A cysteine sat on a helix of the target, with leucines, a methionine and a valine nearby and several glutamates along the edge of the patch. That was our site, on the ASZ1 protein of neognath birds, in a sequence that may represent just one domain: MLQADKNEALKKALFRGDASLIEELLNSGISIETSFQFGWTPLMCAASVANFAVVRLLLDRGANACFEIDKYTVLMAACTAQASEENILNTVELLLSRNADPNLTCRY

We began with an 80-residue minibinder: SLSRRERFRTLLRMALSQGLVMSEEERREYLRRLRRAARGRPGFLRIIEEVEGEEIEPAFPANKRMLKTLLKVLIRIIKQ

A model of the two together, with the target as the first chain:
């Protein structure tokens, strides 16, 4: 599978929440910090749909919880996701628990 | 990882940085709801007082939906 095809498959899996396929693609060598067409990372994509399980999976694999692009943070994406209230709240709390910056340089 | 109180403080700062686009009435109601949830929780009440007295840099861009989400998360942290 071409690298571009793998990236597109990963992006689709992130938005659909297919954790098994996401893990398979990451294990195949796609970078956890890969950048999609508009500069989003896998964590940004997962946060934007407030999928708790996928966000946890990515964070457990070392995804950068402090990622931002044009001052739009992963936490902002989760806060404004089109998802159930419970999924949004759980995802935001997870991100905060994993967003330990001793210098408080992440968005507050 | 941040303690529960430090997560609360960080989020409250984030909320009030968005709240610089709130009316003064909306800001008072936001803080009142948090104080009510923190009744009997002096550690959280102290943090609310401390952050309310801070000069907080305004966030850009500001987002009212984020304010609503953060209120709910803040209350959940108090009640954990």
């Amino acid at each position: 599978m071409l690298q571009a095809d793998k990236n597109e498959a990963l992006k689709k899996a992130l938005f659909r929440g297919d954790a098994s396929l996401i893990e398979e693609l990451l294990n195949s060598g796609i970078s956890i910090e890969t950048s999609f067409q508009f500069g989003w990372t896998p964590l940004m994509c997962a946060a934007s749909v407030a999928n708790f399980a996928v966000v946890r999976l990515l964070l457990d694999r070392g995804a950068n919880a402090c990622f931002e692009i044009d001052k739009y943070t992963v936490l902002m994406a989760a806060c404004t996701a089109q998802a159930s209230e419970e999924n949004i709240l759980n995802t935001v709390e997870l991100l905060l628990s994993r967003n330990a910056d001793p210098n408080l340089t992440c968005r507050y | 990882s941040l303690s529960r109180r430090e997560r609360f403080r960080t989020l409250l700062r984030m909320a009030l940085s968005q709240g610089l686009v709130m009316s003064e009435e909306e800001r008072r109601e936001y803080l009142r709801r948090l104080r009510r949830a923190a009744r009997g929780r002096p550690g959280f009440l102290r943090i609310i007082e401390e952050v309310e007295g801070e000069e907080i840099e305004p966030a850009f861009p500001a987002n009212k939906r984020m304010l609503k989400t953060l209120l709910k998360v803040l209350i959940r942290i108090i009640k954990q």

Every structure here was computed rather than measured, as was every verdict on whether binding rose, fell or held steady.

The binder met the target with two helices. From helix 1, R7, T10, L11 and M14 covered target L75, L96 and Y108. From helix 4, R65, M66, T69 and L70 gathered around the cysteine, target C79, and its neighbours. Further along, binder V73 rested on target L89 and V92, while binder K72 and R76 formed salt bridges with target E85 and E86. Each mutant was made from, and compared with, the best design so far, which I'll call the parent sequence.

The model said that I56S/R65N/L70E left binding about where it was. Binder R65 had hydrogen-bonded to the backbone of target T80 and A81, and the shorter asparagine made no lasting contact. Glutamate at 70 only grazed target C79, where leucine had packed, and loop position 56 stayed off the target. New contacts from binder L2, R7 and T10 may have offset those losses.

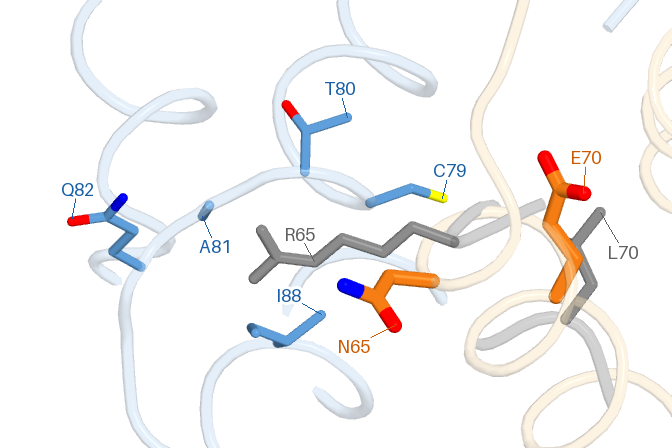
Binder replacements R65N and L70E near target C79, T80 and A81, with old side chains in gray, new ones in orange and target residues in blue. Each close-up shows one of several predicted models, with close polar atoms joined by dashes; the text follows the consensus of the predictions, so the two can differ.

Per the model, binding after L2F/R13Q moved neither up nor down relative to the parent sequence. Phenylalanine in the binder's opening loop brushed target N99 just as leucine had, and position 13 engaged nothing with either side chain. The binder shifted on the target, and its R76 gained a salt bridge with target E93, to no net advantage.

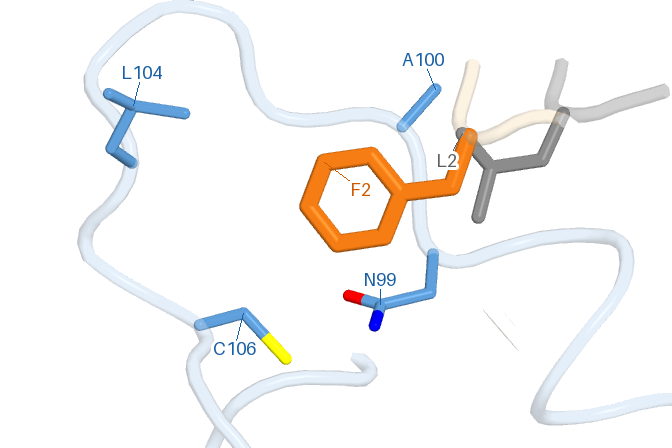
Binder replacement L2F beside target N99, A100 and L104.

The predicted consequence of R13M/V73Y/R76H was weakened binding. The binder could no longer be placed with confidence, so only the old contacts offered clues. Tyrosine may have been too bulky for the spot valine filled against target L89 and V92. Histidine, shorter than arginine and mostly uncharged, probably could not reproduce the salt bridge to target E86 or the hydrogen bond to N90. Binder R13 had no steady contact to lose.

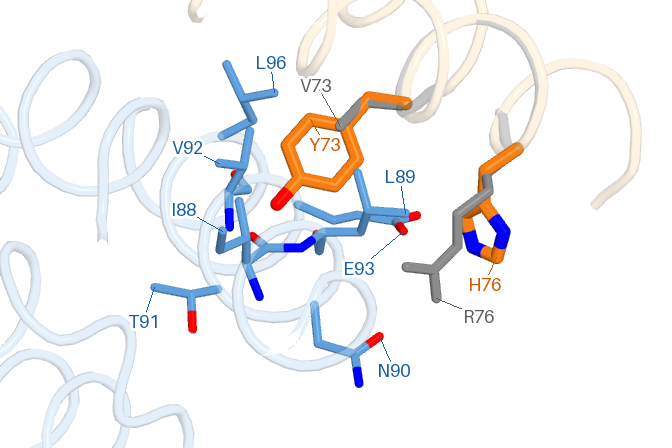
Binder replacements V73Y and R76H, laid onto the parent's pose, near target L89, N90, V92 and E93.

The T10I/R65L change seemed to do nothing to predicted binding. Isoleucine at 10 touched target Y108 more lightly than threonine had. Leucine at 65 still leaned on target T80, although a hydrocarbon side chain could not make arginine's hydrogen bonds. Once again, the binder appeared able to spare those bonds.

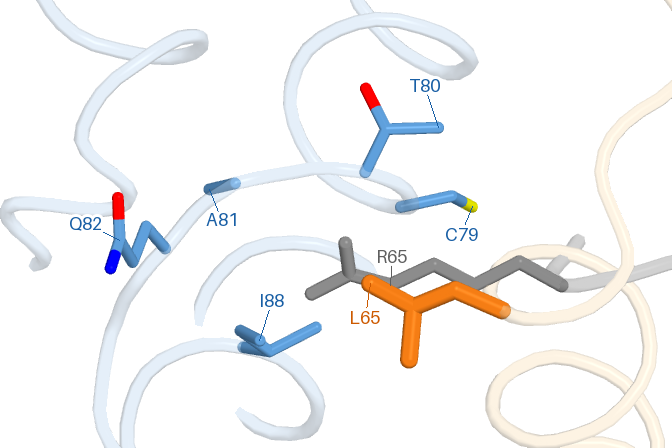
Binder replacement R65L beside target T80, A81 and Q82.

In the model, L2F/P61L left the strength of the interface unchanged. This time phenylalanine settled against target A100, D101 and P102, and leucine at 61 reached target Y72, where proline had had no partner. Binder F60 also met target K71, and binder R76 paired with target E93. The added contacts did not explain the flat result, though loops can pay for such contacts in lost flexibility.

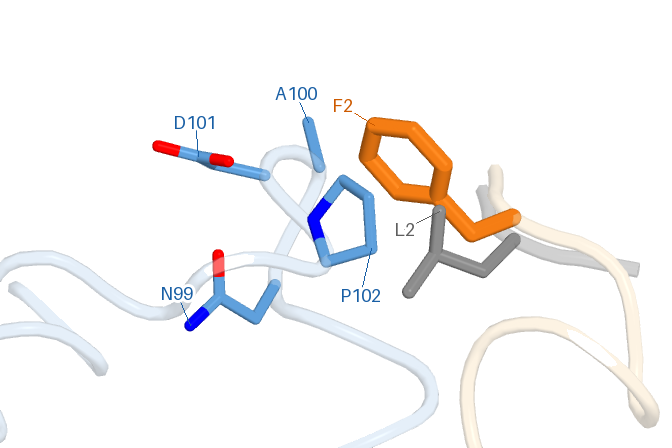
Binder replacement L2F with target N99, A100, D101 and P102.

After R65A/M66L/R76Q, computed binding moved downward from the parent sequence. No reliable complex emerged. All three original residues had worked at the interface: R65 at target T80 and A81, M66 against M76 and C79, and R76 at E86, L89 and N90. The mutant removed two positive charges and traded a flexible methionine for a branched leucine, and any of those could have contributed.

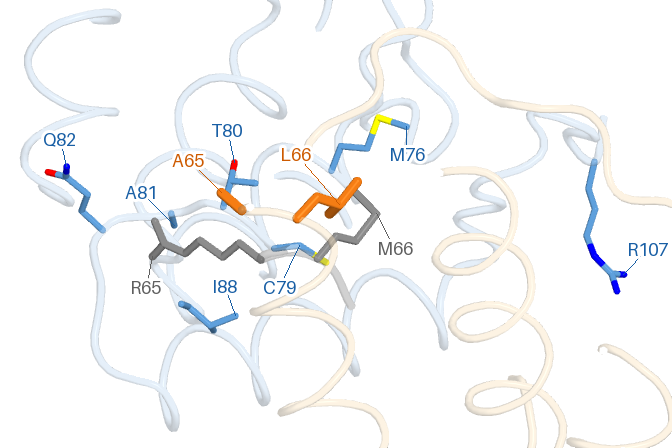
Binder replacements M66L and R65A near target M76, C79 and T80.

For T10I/M14I, the predicted consequence was preserved binding. Isoleucine at 10 kept target Y108 and added L96, while isoleucine at 14 kept target L75 and Y108 and added M76. This largely nonpolar patch apparently accepted other hydrophobic shapes, but the extra packing brought no clear gain, and the starting design remained the parent sequence.

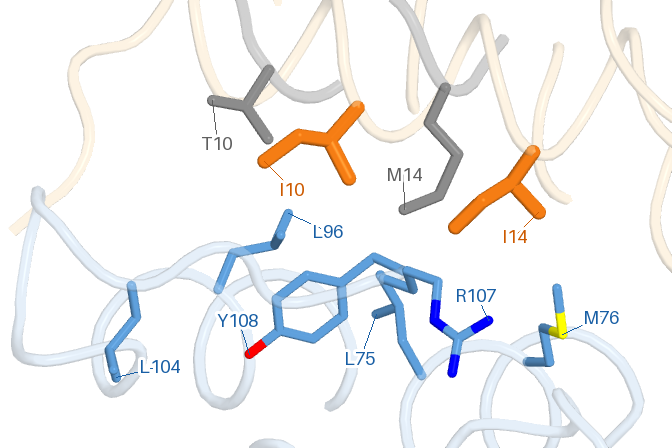
Binder replacements M14I and T10I among target L75, M76, L96 and Y108.

The R7K/L11Q/F60M change seemed to make no difference to modelled binding. In a shifted pose, lysine at 7 gave up target L96 and only skimmed E93. Glutamine at 11 lay against target L96 as leucine had, and methionine at the previously idle position 60 found target K71. That suggested position 11 did not strictly need a large hydrophobic residue.

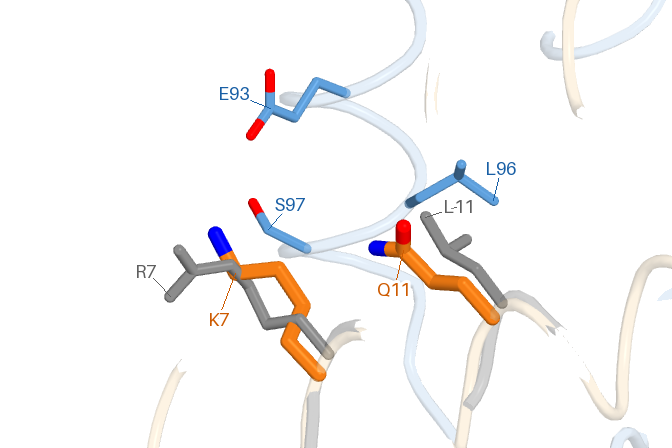
Binder replacements R7K and L11Q near target E93, L96 and S97, with the old binder laid onto the new pose.

The model said that R13L/M14R/E57W weakened the interface. It found no trustworthy arrangement of the two chains. In the parent sequence, R13 had been free of the target and E57 had scarcely reached target Y108, whereas M14 had nestled against target L75 and Y108. Forcing a charge into that nonpolar spot was a plausible cause, although arginine was never tested there alone.

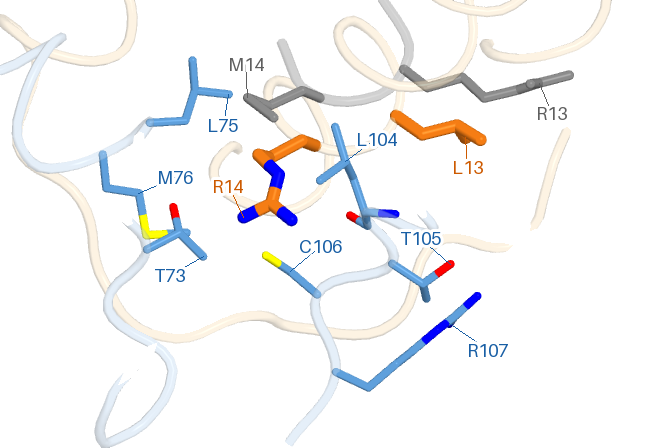
Binder replacements M14R and R13L near target T73, L75 and M76.

Per the model, L11M/R65L/M66W sent binding downward. Again the binder's placement was uncertain. R65L had been tolerated in an earlier mutant, and methionine was a mild substitute for the leucine on target L96. Suspicion therefore fell on tryptophan at 66, whose rigid rings may not have fitted where methionine had lain against target M76 and C79.

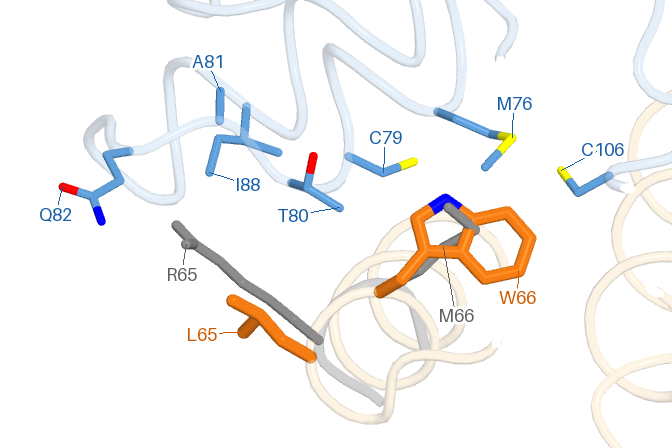
Binder replacements M66W and R65L beside target M76, C79 and T80.

The computed consequence of T10I/K64R was strengthened binding. Isoleucine rested on target Y108 as threonine had, perhaps offering the aromatic ring a better nonpolar surface. Position 64 had no stable contact before or after, though neighbouring R65 picked up target Q82. Since T10I had already appeared in two neutral mutants, it could not simply take the credit. Both replacements passed into the parent sequence.

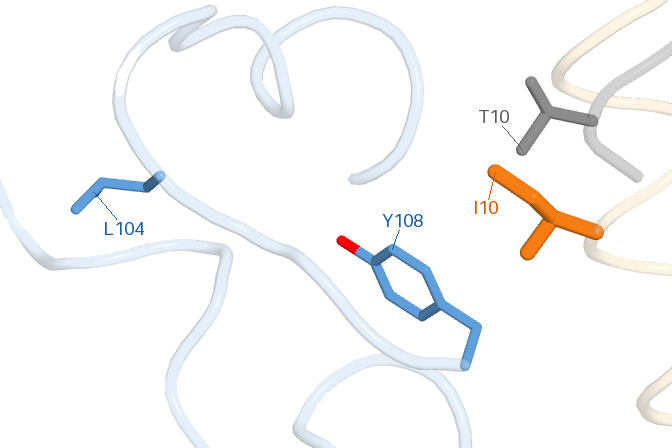
Binder replacement T10I with target L104 and Y108.

The L2E/V73A/R76V change seemed to hurt predicted binding. In this parent, binder V73 lay against target V92, and binder R76 stretched across target L89 and E93. Their smaller successors each managed only a glancing touch on target L89, and glutamate at 2 lost a faint contact with target N99. Most likely, this end of helix 4 no longer filled the space against the target.

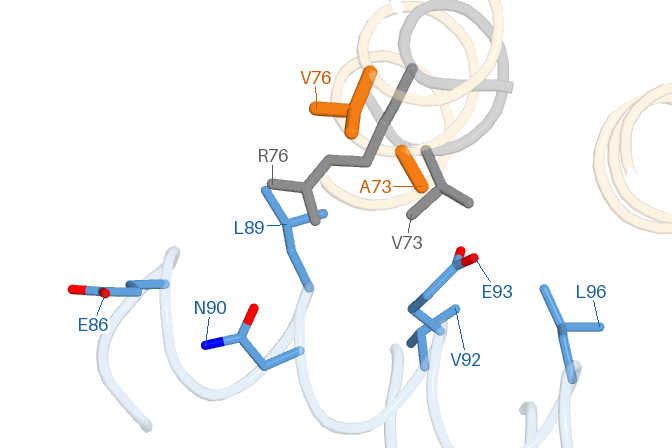
Binder replacements R76V and V73A facing target E86, L89, V92 and E93.

According to the model, R4K/R7Q/F60E strengthened the interface. Glutamine at 7 sat against target L96 just as arginine had, and positions 4 and 60 held no steady contact in either form, so the contacts did not explain the gain. All three replacements were carried forward, joining T10I/K64R in the parent sequence.

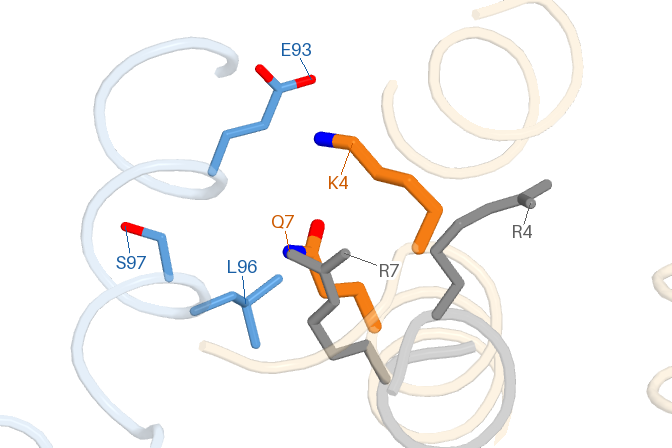
Binder replacements R7Q and R4K near target E93, L96 and S97.

With S1I/E57W, modelled binding moved downward relative to the parent sequence. Position 1 hardly touched target S97 with either side chain. Binder E57, however, formed a salt bridge with target K71 in this parent, and tryptophan lost it without finding another partner. That missing charge pair was the likelier explanation.

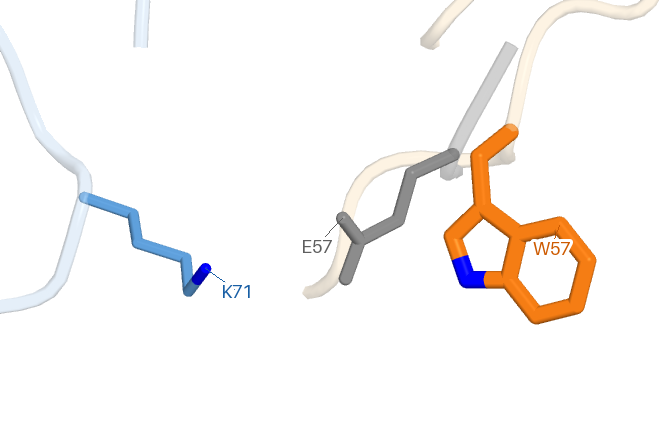
Binder replacement E57W and target K71.

The expected consequence of L2V/R65A was weaker binding. Valine at 2 exchanged light touches on target L96 and N99 for packing against L104. Alanine at 65 lost the hydrogen bond to the backbone of target T80, along with packing on T80 and Q82. That loss may have mattered here, but asparagine had also let go of the target in a neutral mutant, so any cost probably depended on the accompanying residues.

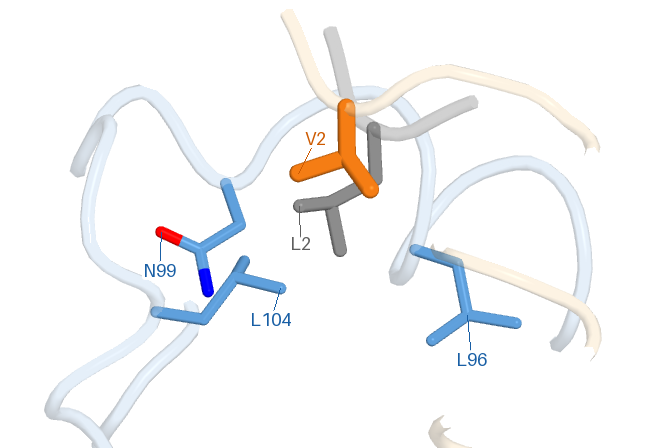
Binder replacement L2V among target L96, N99 and L104.

The L11A/K68R change seemed to help predicted binding a great deal. Leucine at 11 had touched target L75, V92 and L96, while alanine kept only L96, and position 68 stayed clear of the target throughout. The new contacts appeared elsewhere. Binder L2 made a backbone-to-backbone hydrogen bond with target S97, binder Q7 also leaned on S97, and binder M66 gained target C79. Perhaps the smaller side chain let the binder seat itself better, though the two replacements were not separated. Both entered the parent sequence.

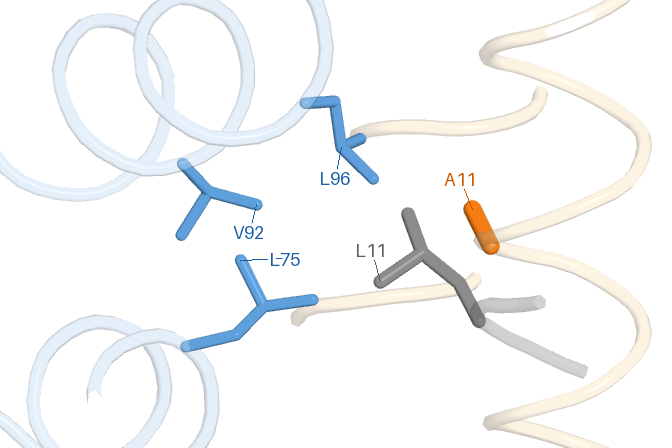
Binder replacement L11A facing target L75, V92 and L96.

The model said that Q7V/R76V weakened the interface severely. Valine at 7 kept glutamine's contacts with target L96 and S97. Binder R76, though, had bridged target E86 and E93, lain along L89 and hydrogen-bonded to N90, and valine retained only a trace of contact with E93. The binder moved, with I10 and A11 losing target L96 and M14 losing target Y108. The long, charged arginine had plausibly helped hold both helices in position.

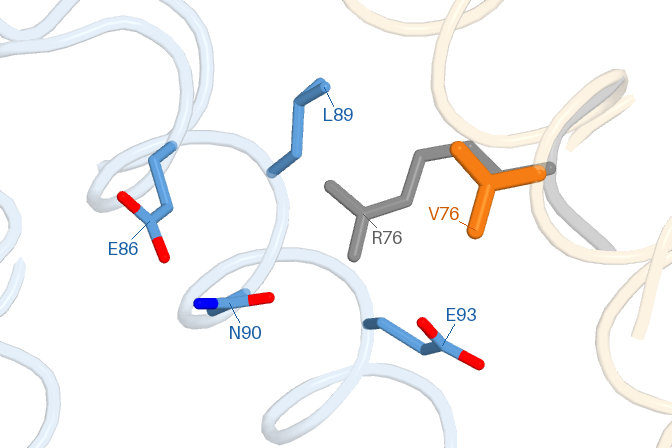
Binder replacement R76V with target E86, L89, N90 and E93.

Per the model, binding after M14G/R76T fell far below that of the parent sequence. Glycine surrendered methionine's packing on target L75, M76 and Y108, merely brushed P102 and N103, and may also have loosened helix 1. Threonine at 76 lost the salt bridges and only just reached target E93. Fresh contacts from binder I10, S17 and M66 around target P102 and N103 evidently did not compensate.

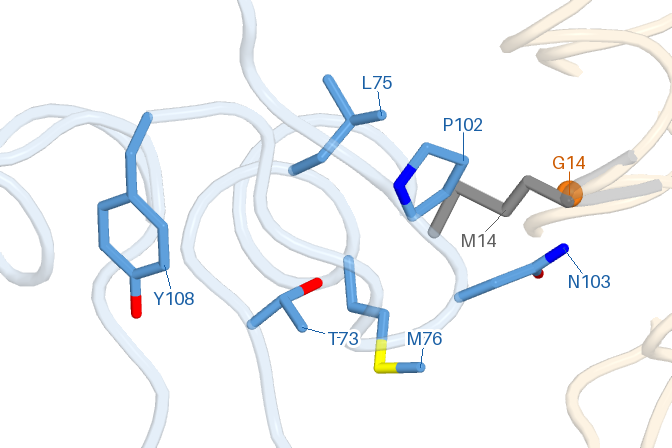
Binder replacement M14G near target L75, M76, P102, N103 and Y108.

For R65H/V73I, the computed consequence was weakened binding. Histidine lost arginine's hydrogen bonds to the backbone of target T80 and A81 and only grazed C79. Isoleucine kept valine's partners, target L89 and V92. The visible loss was thus at binder position 65, but given the earlier tolerance there, crowding from the larger residue at 73 could not be excluded.

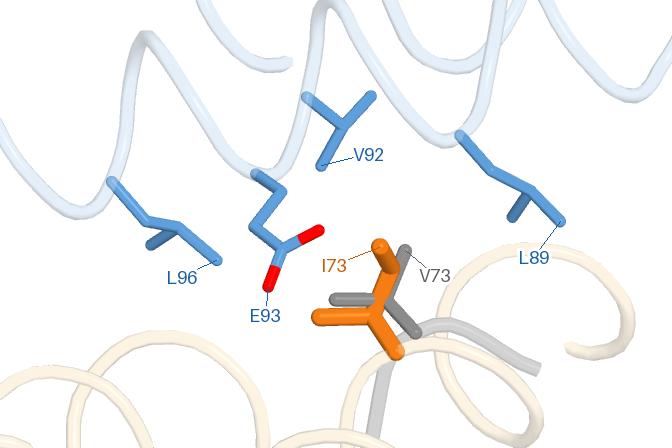
Binder replacement V73I beside target L89, V92, E93 and L96.

The best design overall therefore carried R4K/R7Q/T10I/L11A/F60E/K64R/K68R. It had a confidently modelled interface and was predicted to bind far better than the starting design.

Its sequence was: SLSKREQFRIALRMALSQGLVMSEEERREYLRRLRRAARGRPGFLRIIEEVEGEEIEPAEPANRRMLRTLLKVLIRIIKQ

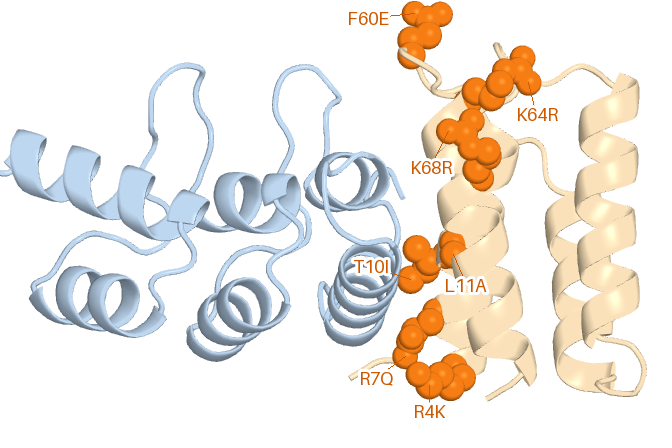
The whole final complex, with the target in pale blue, the binder in pale orange and the side chains that differ from the start as orange spheres.

So what did this target want from a binder? The predictions favored two helices laid across its nonpolar patch, with positive charges reaching its glutamates. On helix 4, that meant arginine at 76 for target E86, E93 and N90, a compact valine at 73 against target L89 and V92, and a flexible methionine at 66 against target M76 and C79. Every mutant that altered one of these positions fared worse, although each carried other replacements too. Binder R65 supplied hydrogen bonds to the target backbone but was sometimes dispensable. Binder T69, K72 and Q80 made polar contacts with target C79, E85 and E93 respectively, and were never varied.

On helix 1, the predictions favored a hydrophobic residue at 14, methionine or isoleucine, for target L75, M76 and Y108. Around target L96, the best combination was glutamine at 7, isoleucine at 10 and a small alanine at 11. Extra hydrophobic contacts from the loops brought no predicted gain, while a glutamate at 57, able to pair with target K71, looked worth keeping. What the predictions suggested avoiding was arginine or glycine at 14, bulky aromatic rings at 66 or 73 and, most consistently, a shorter, uncharged side chain at 76.